The target was a bacterial cytidine deaminase.

Target sequence: MSRPSWEEIFMEIAVVMSKRSTCLRRQVGADLVLDKKILGTGYNGAPSGFEHCLNIGCEREKLGIPSGERLEVCRGIHAENNAIRQALHARDSLIGAELFCTNFPCSECAKLIADEGIKRVVYLESYSSELAEKILREGHVKFEKFKGKLGTKEY

Starting minibinder sequence: DDLQDKAFDLYLKPYEDGDREKMAELYLEVPPVESEEEAARILNDPDISPLAKAVFVIFKGDLVSKILPEEEALAIVREAVEAN

Predicted structure:
Amino acid sequence: MSRPSWEEIFMEIAVVMSKRSTCLRRQVGADLVLDKKILGTGYNGAPSGFEHCLNIGCEREKLGIPSGERLEVCRGIHAENNAIRQALHARDSLIGAELFCTNFPCSECAKLIADEGIKRVVYLESYSSELAEKILREGHVKFEKFKGKLGTKEY
Amino acid sequence: DDLQDKAFDLYLKPYEDGDREKMAELYLEVPPVESEEEAARILNDPDISPLAKAVFVIFKGDLVSKILPEEEALAIVREAVEAN
């Protein structure tokens, strides 16, 4: 049995977090890491105390909004945002941290990632977002697609 | 630093593929903590499984090392693995 790398472990954690998502359209998970320590974890879903979208329906589906468009209509907080906020409850600085996310960050989360000094984003799946990439590059945030093994699947 | 790597080696040594996903699931059963007091409470909580405590040692080793000698922390991991 081959020993998994730390990056494979941290991406597996992001995948498991995504399974807890309450979003009807896209389940996203994330974890934030510094020096091999998990600073925060998150999945996308409605704010704490709100009804889950899986119980009351998705506002974007009710309005017929295509995937990736008009994200401001969504009630959910993004996984990467939730992971970063969790980390900030206990730490004053996230400088040098690395974000593992099952999906490429949206442009709004990219601004937060850059502003907090997160140095690197590793993502599993993506759809193109030229604005988000531009923001990460301007903030000197490295981003790369995950390469490695999760269970039996090679990436 | 060294505690985390040693604990990780103890945890994975007896397990096959698929334990990575279980490790992540066990980590998520532990409440998020960032203080020594909270970490001690986790390690002493009888409702938290031995395996979840072992995974806590792995991912929060920096906090654990402030409240337990390395040998005691590694014993938590070793005993959890042996009990399974």
């Amino acid at each position: 049995m081959s020993r998994p790398s730390w990056e494979e472990i941290f991406m597996e954690i992001a995948v498991v977090m995504s399974k807890r998502s309450t979003c009807l359209r896209r389940q996203v998970g994330a974890d934030l890491v510094l020096d091999k320590k998990i600073l925060g974890t998150g999945y996308n879903g409605a704010p704490s105390g709100f009804e889950h979208c899986l119980n009351i329906g998705c506002e974007r589906e009710k309005l017929g909004i295509p995937s990736g468009e008009r994200l401001e209509v969504c009630r959910g907080i993004h996984a990467e945002n939730n992971a970063i906020r969790q980390a900030l409850h206990a730490r004053d600085s996230l400088i040098g941290a690395e974000l593992f996310c099952t999906n490429f960050p949206c442009s709004e989360c990219a601004k937060l990632i850059a502003d907090e000094g997160i140095k690197r984003v590793v993502y599993l799946e993506s759809y193109s977002s030229e604005l988000a990439e531009k923001i990460l590059r301007e903030g000197h945030v490295k981003f790369e697609k995950f390469k490695g093994k999760l269970g039996t699947k090679e990436y | 630093d060294d505690l985390q790597d040693k604990a990780f080696d103890l945890y994975l040594k007896p397990y096959e593929d698929g334990d990575r996903e279980k490790m992540a699931e066990l980590y998520l059963e532990v409440p998020p903590v960032e203080s020594e007091e909270e970490a001690a409470r986790i390690l002493n909580d009888p409702d938290i499984s031995p395996l979840a405590k072992a995974v806590f040692v792995i991912f929060k080793g920096d906090l654990v090392s402030k409240i337990l000698p390395e040998e005691e922390a590694l014993a938590i991991v070793r005993e959890a693995v042996e009990a399974n």

All structures and effects described here come from a model's prediction of the interface, and none was measured.

The first design carried I58F, in helix 4 of the binder. Versus the starting sequence, which served as the current lead, this variant was predicted to be the weaker binder. The mutation put an aromatic ring in place of a smaller, branched side chain. Neither version could be placed reliably on the target, so no contact explained the difference.

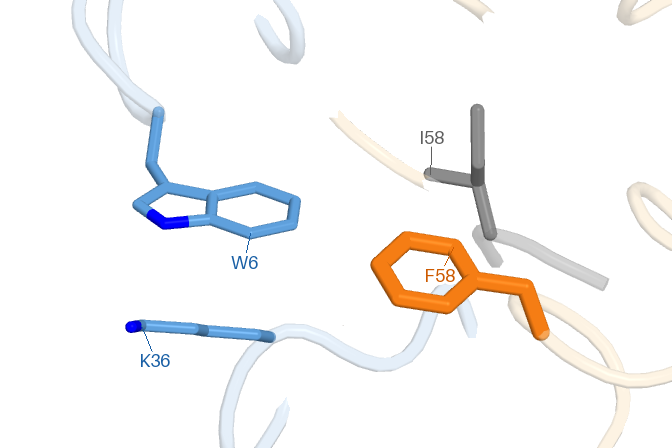
Binder mutation I58F beside target W6 and K36, with the old side chain in gray, the new one in orange and the target's residues in blue. Dashes in these pictures mark polar contacts in a single prediction; the text counts only contacts that most of the models share.

When the binder took on E16S+Y27F+L28E+A40I, the computed result was a loss of binding. These mutations removed a negative charge from a loop, took a hydroxyl from helix 2, made the neighbouring leucine acidic and added bulk to helix 3. The binding position remained uncertain, and the loss could not be traced to any one of them.

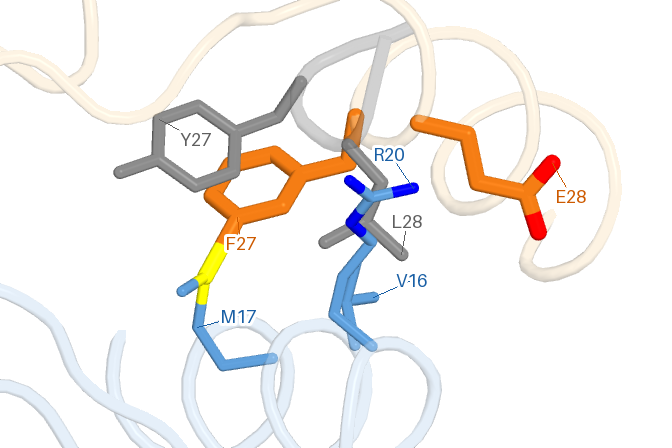
Binder mutations Y27F+L28E with target V16, M17 and R20, the earlier binder superimposed on the new pose.

The predicted effect of D9I, in helix 1, was that binding got weaker. Isoleucine cannot form the salt bridges or side-chain hydrogen bonds open to aspartate, but without a dependable complex it was unclear whether any had been lost.

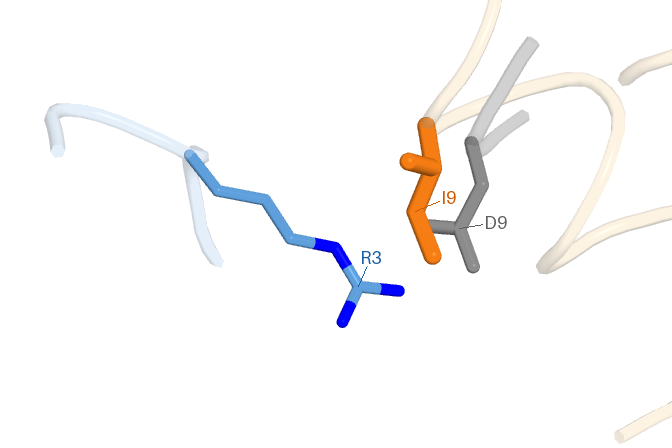
Binder mutation D9I next to target R3.

Once F8D was introduced in helix 1, the binder was expected to hold the target more loosely. A large hydrophobic ring gave way to a short acid that is generally unfavourable within a helix. Either property might have mattered, although neither model gave trustworthy contacts to check this against.

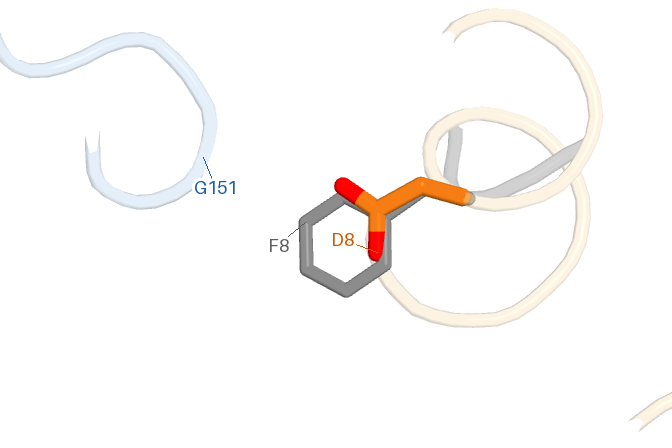
Binder mutation F8D near target G151, with the earlier binder overlaid on the new pose.

Compared with the current lead, the Q4M variant came out as the weaker binder in the prediction. It exchanged a polar amide near the start of helix 1 for a flexible, nonpolar side chain. The docking was too uncertain to show why this hurt.

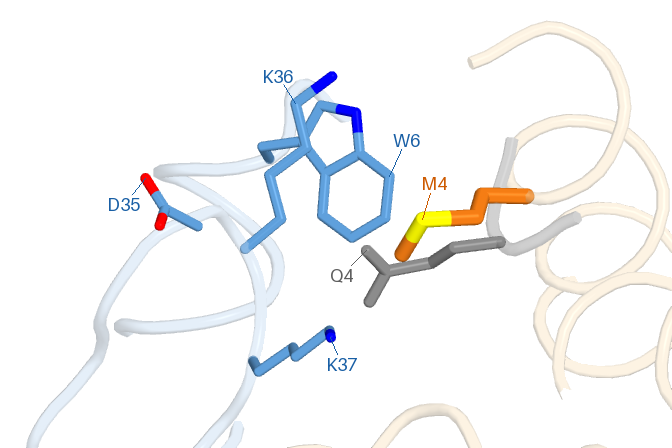
Binder mutation Q4M among target W6, D35, K36 and K37.

Giving the binder R20E, in helix 2, resulted in a modelled loss of binding. The mutation reversed the charge while keeping a fairly long, polar side chain. Neither charge gave a well-defined complex, and the starting sequence remained the current lead.

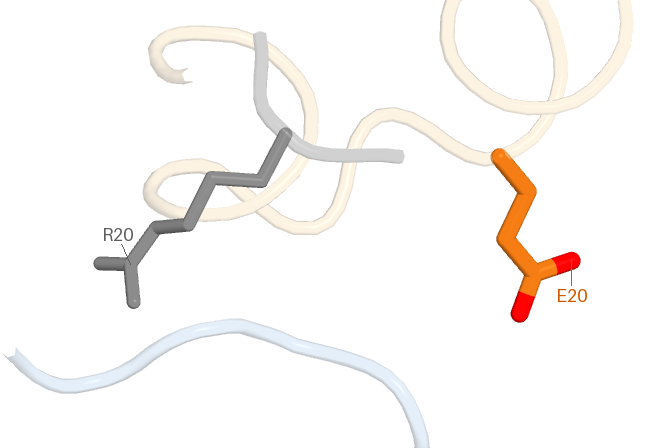
Binder mutation R20E, with the earlier binder overlaid on the new pose and no target residue near enough to draw.

The computed effect of F8W+E25W+F59M+D62Y was weaker binding. This design enlarged a ring in helix 1, replaced acids in helices 2 and 4 with aromatics, and traded a helix 4 phenylalanine for methionine. The extra aromatic surface did not settle the binder on the target, and the individual effects could not be separated.

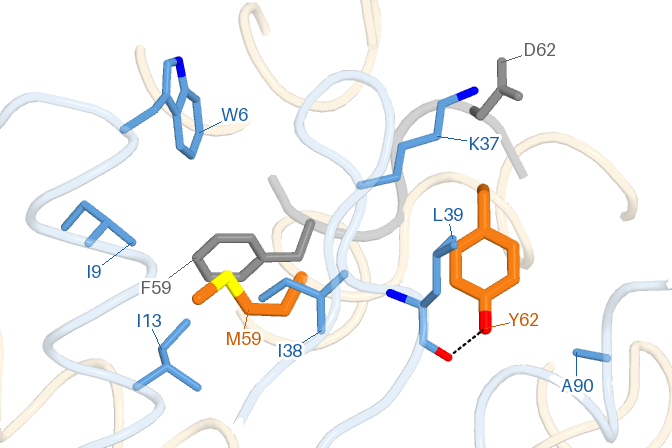
Binder mutations F59M+D62Y with target residues including W6, I9, I13, K37 and I38.

With D5V+E25L+Y27H+L28R in place, the binder was predicted to bind more loosely. Acids in helices 1 and 2 became hydrophobic, while a tyrosine and a leucine in helix 2 became more polar. Again there was no reliable binding geometry from which to read a cause, and the mutations were dropped.

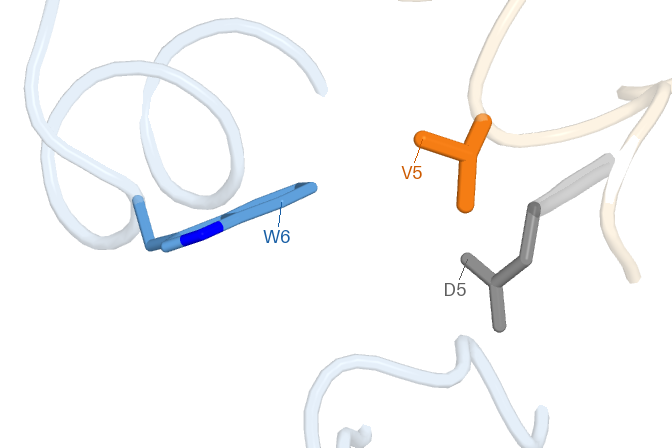
Binder mutation D5V beside target W6, the earlier binder superimposed on the new pose.

Versus the current lead, the R20L variant was predicted to be by far the stronger binder. The complex now had a well-defined arrangement, in which binder L20 on helix 2 lay against target P4, E8, I9 and E12. Proline, isoleucine and the methylene groups of the glutamates offer a nonpolar surface, which probably suited leucine better than a charged side chain. That reading would explain why both arginine and glutamate did worse here, even though the nearby target acids might have seemed to invite arginine. The R20L design became the current lead.

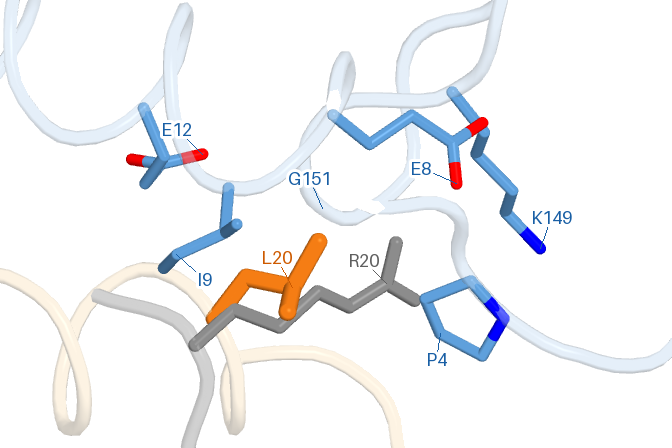
Binder mutation R20L with target P4, E8, I9, E12, K149 and G151.

When this lead took on F8Y, the result was a predicted loss of binding. Binder F8 had rested against target S5, W6 and I9. Tyrosine kept the contact with target W6 and made a hydrogen bond to the backbone of target P4, but no longer reached S5 or I9. Elsewhere, binder Q4 met target K36, and binder Y15 left target P4. The new hydrogen bond may have been too little to repay the lost packing, and the lead stayed as it was.

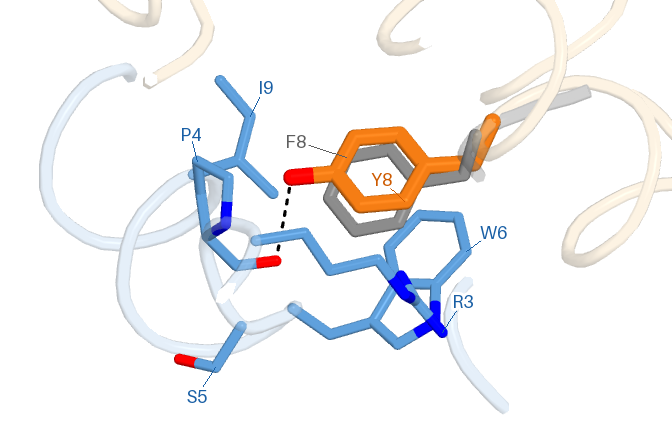
Binder mutation F8Y among target R3, P4, S5, W6 and I9.

The modelled effect of L28Q was that binding got much weaker. Binder L28, in helix 2, had sat against V16 and M17 on a target helix, and with glutamine the binder could no longer be placed with confidence. Glutamine is similar in size to leucine, so the likely problem was a polar amide facing hydrophobic side chains. Leucine was retained.

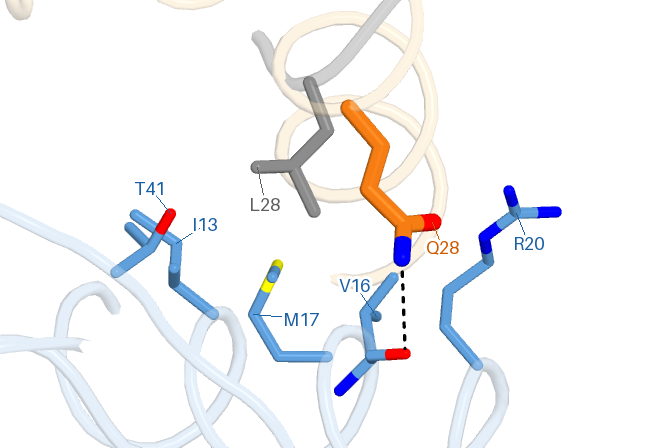
Binder mutation L28Q facing target I13, V16, M17, R20 and T41.

Once L3V+D5E+F8Y+D17A was introduced, the binder was expected to bind the target more tightly. In helix 1, binder D5 had formed a hydrogen bond to target W6 and a salt bridge to target K36. The longer E5 kept both, added a salt bridge to target R3 and leaned on the W6 side chain. Binder Y8 traded the phenylalanine's contacts with target S5 and I9 for packing against R3 and a hydrogen bond to the P4 backbone, while staying on W6. Binder position 3 made no consistent contact before or after, and the loop mutation D17A gave up a salt bridge to target K149.

The surroundings shifted too. Target K37 lost its salt bridge to binder D62, but gained one to binder D1 and a hydrogen bond to binder Q4. That glutamine also met target K36, while binder Y15 left target P4. Since F8Y alone had been unfavourable, the other mutations apparently offset it or changed its setting. The extra reach of binder E5 was a plausible contributor, but no design isolated it. All four mutations were carried forward in the current lead.

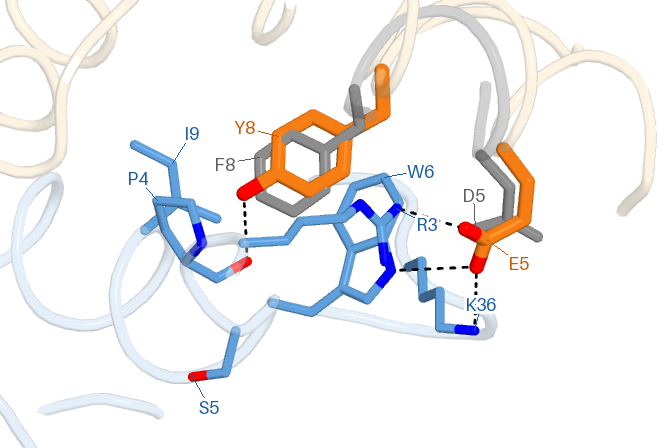
Binder mutations D5E+F8Y with target R3, P4, S5, W6, I9 and K36.

Against that lead, the E21D variant was computed to be a far weaker binder. Binder E21, in helix 2, had formed a salt bridge with target K19 while lying close to the like-charged target E12. With aspartate, the complex lost its clear arrangement. The charge was unchanged, so the shorter side chain may have been unable to reach the lysine while still being repelled by the acid. Aspartate's poorer fit in helices could also have contributed, and glutamate stayed.

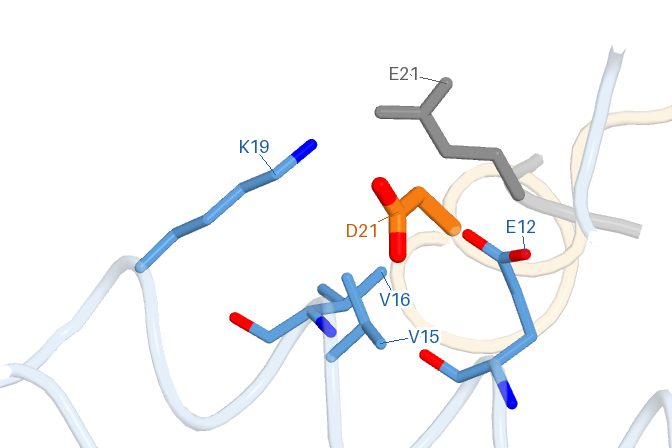
Binder mutation E21D with target E12, V15, V16 and K19, the variant overlaid on the earlier design's pose.

When the binder took on Y8E, the result was a large predicted loss of binding. Binder Y8 had packed against target R3 and W6 and hydrogen-bonded to the backbone of target P4, whereas the glutamate variant had no dependable position on the target. An acid could in principle pair with the arginine, but it probably could not replace the broad face of the ring. This agreed with the earlier result for F8D, and tyrosine was kept.

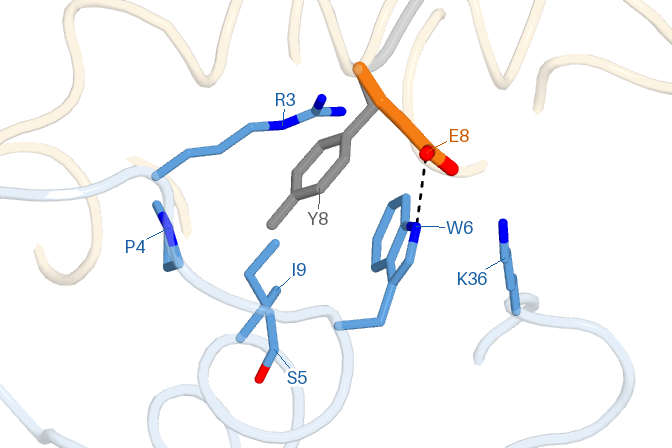
Binder mutation Y8E among target R3, P4, S5, W6, I9 and K36.

The expected effect of E5W was that binding got weaker. The new tryptophan still touched target W6, but the glutamate's hydrogen bond to that residue and its salt bridges to target R3 and K36 were gone. Binder F59 also lost contact with target I13. With two basic target residues within reach, this position seemed to benefit more from negative charge than from bulk, and the mutation was not kept.

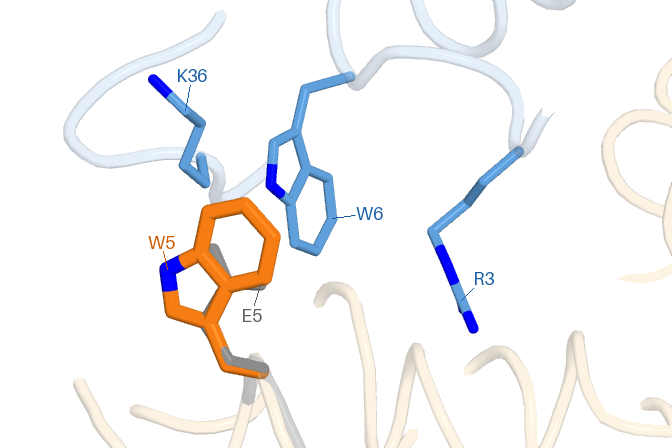
Binder mutation E5W beside target R3, W6 and K36.

With L20Y+E25W+Y27L+E34S in place, the binder was modelled as holding the target more loosely. Binder Y20 kept the leucine's contacts with target P4, I9 and E12, exchanged E8 for L150, and hydrogen-bonded to the backbone of target G151. Binder W25 lay against target V16 and K19, where the glutamate had only grazed V16. Binder L27 touched target I13, whereas the tyrosine had touched I38. In a loop, binder S34 stayed on target A90 but lost H89, and a backbone hydrogen bond between binder L28 and target R20 also disappeared. The new aromatic contacts did not add up to a better interface, although no single mutation could be blamed. The current lead was unchanged.

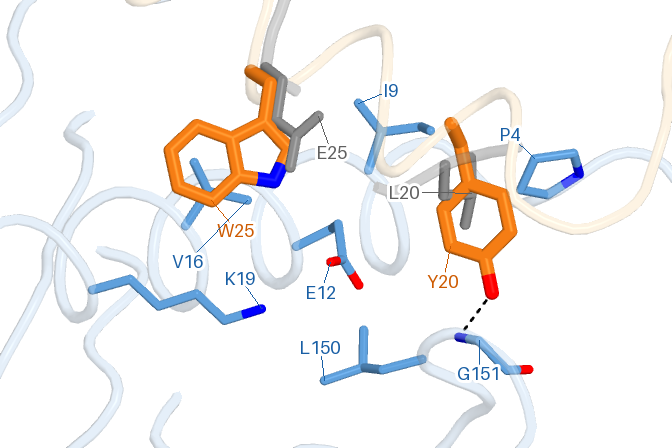
Binder mutations L20Y+E25W with target P4, I9, E12, V16, K19, L150 and G151.

Versus the current lead, the L12F variant was predicted to be the stronger binder. Binder F12, in helix 1, lay against target R3 and P4 just as the leucine had, and its flat ring may have fitted the arginine and proline better. One helical turn away, binder Y8 gained packing against target P4 and I9 and a hydrogen bond to the backbone of target S5. Binder D1 lost its salt bridge to target K37, and binder Q4 lost its packing against target K36 and its hydrogen bond to K37. A closer fit around the target's N-terminal loop appeared to outweigh those losses, and L12F was kept.

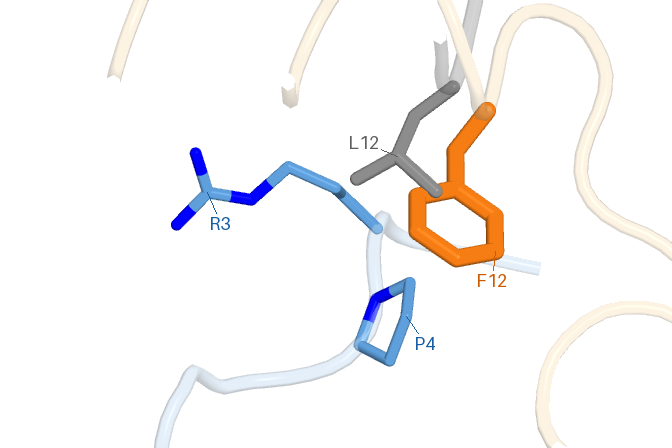
Binder mutation L12F next to target R3 and P4.

The best design overall was L3V+D5E+F8Y+L12F+D17A+R20L. It had a confidently modelled interface and was predicted to bind far more strongly than the starting minibinder.

Final sequence: DDVQEKAYDLYFKPYEAGDLEKMAELYLEVPPVESEEEAARILNDPDISPLAKAVFVIFKGDLVSKILPEEEALAIVREAVEAN

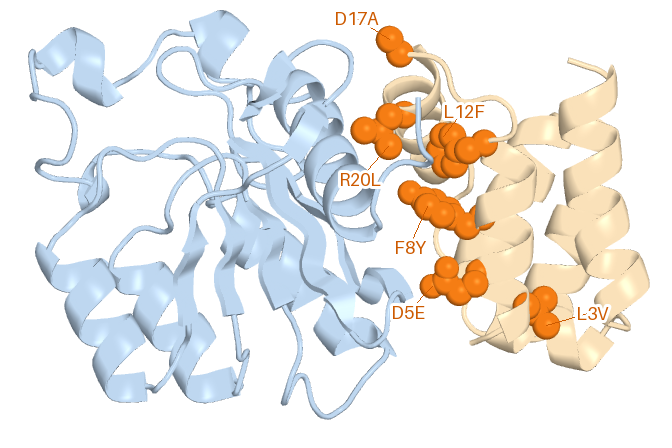
The whole final complex, with the target in pale blue, the binder in pale orange and the side chains that differ from the start as orange spheres.

Taken together, the predictions favoured a binder that covered the nonpolar face of the target helix bearing I9, I13, V16 and M17. The clearest evidence was for leucine at binder position 20, against target P4 and I9, and at binder position 28, against target V16 and M17. Binder M23, A24 and Y27 filled the stretch between them, while binder I58 and F59 reached target W6 from helix 4, although most of these supporting residues were not tested individually.

Around the target's N-terminal loop and W6, the predictions favoured aromatic rings at binder positions 8 and 12. Phenylalanine was preferred to leucine at 12, whereas tyrosine at 8 came through only in company with other mutations. Beside these packed regions, glutamate was favoured at binder position 5, between target R3 and K36, and at binder position 21, opposite target K19. Binder D9 and D62 also paired with target R3 and K37, respectively, in the final model. The changes to avoid in the binder, on this computed evidence, were a charge at position 20, a polar side chain at 28, an acid at 8, a shorter acid at 21, a bulkier ring at 58, and hydrophobic replacements for the polar residues at 4, 5 and 9.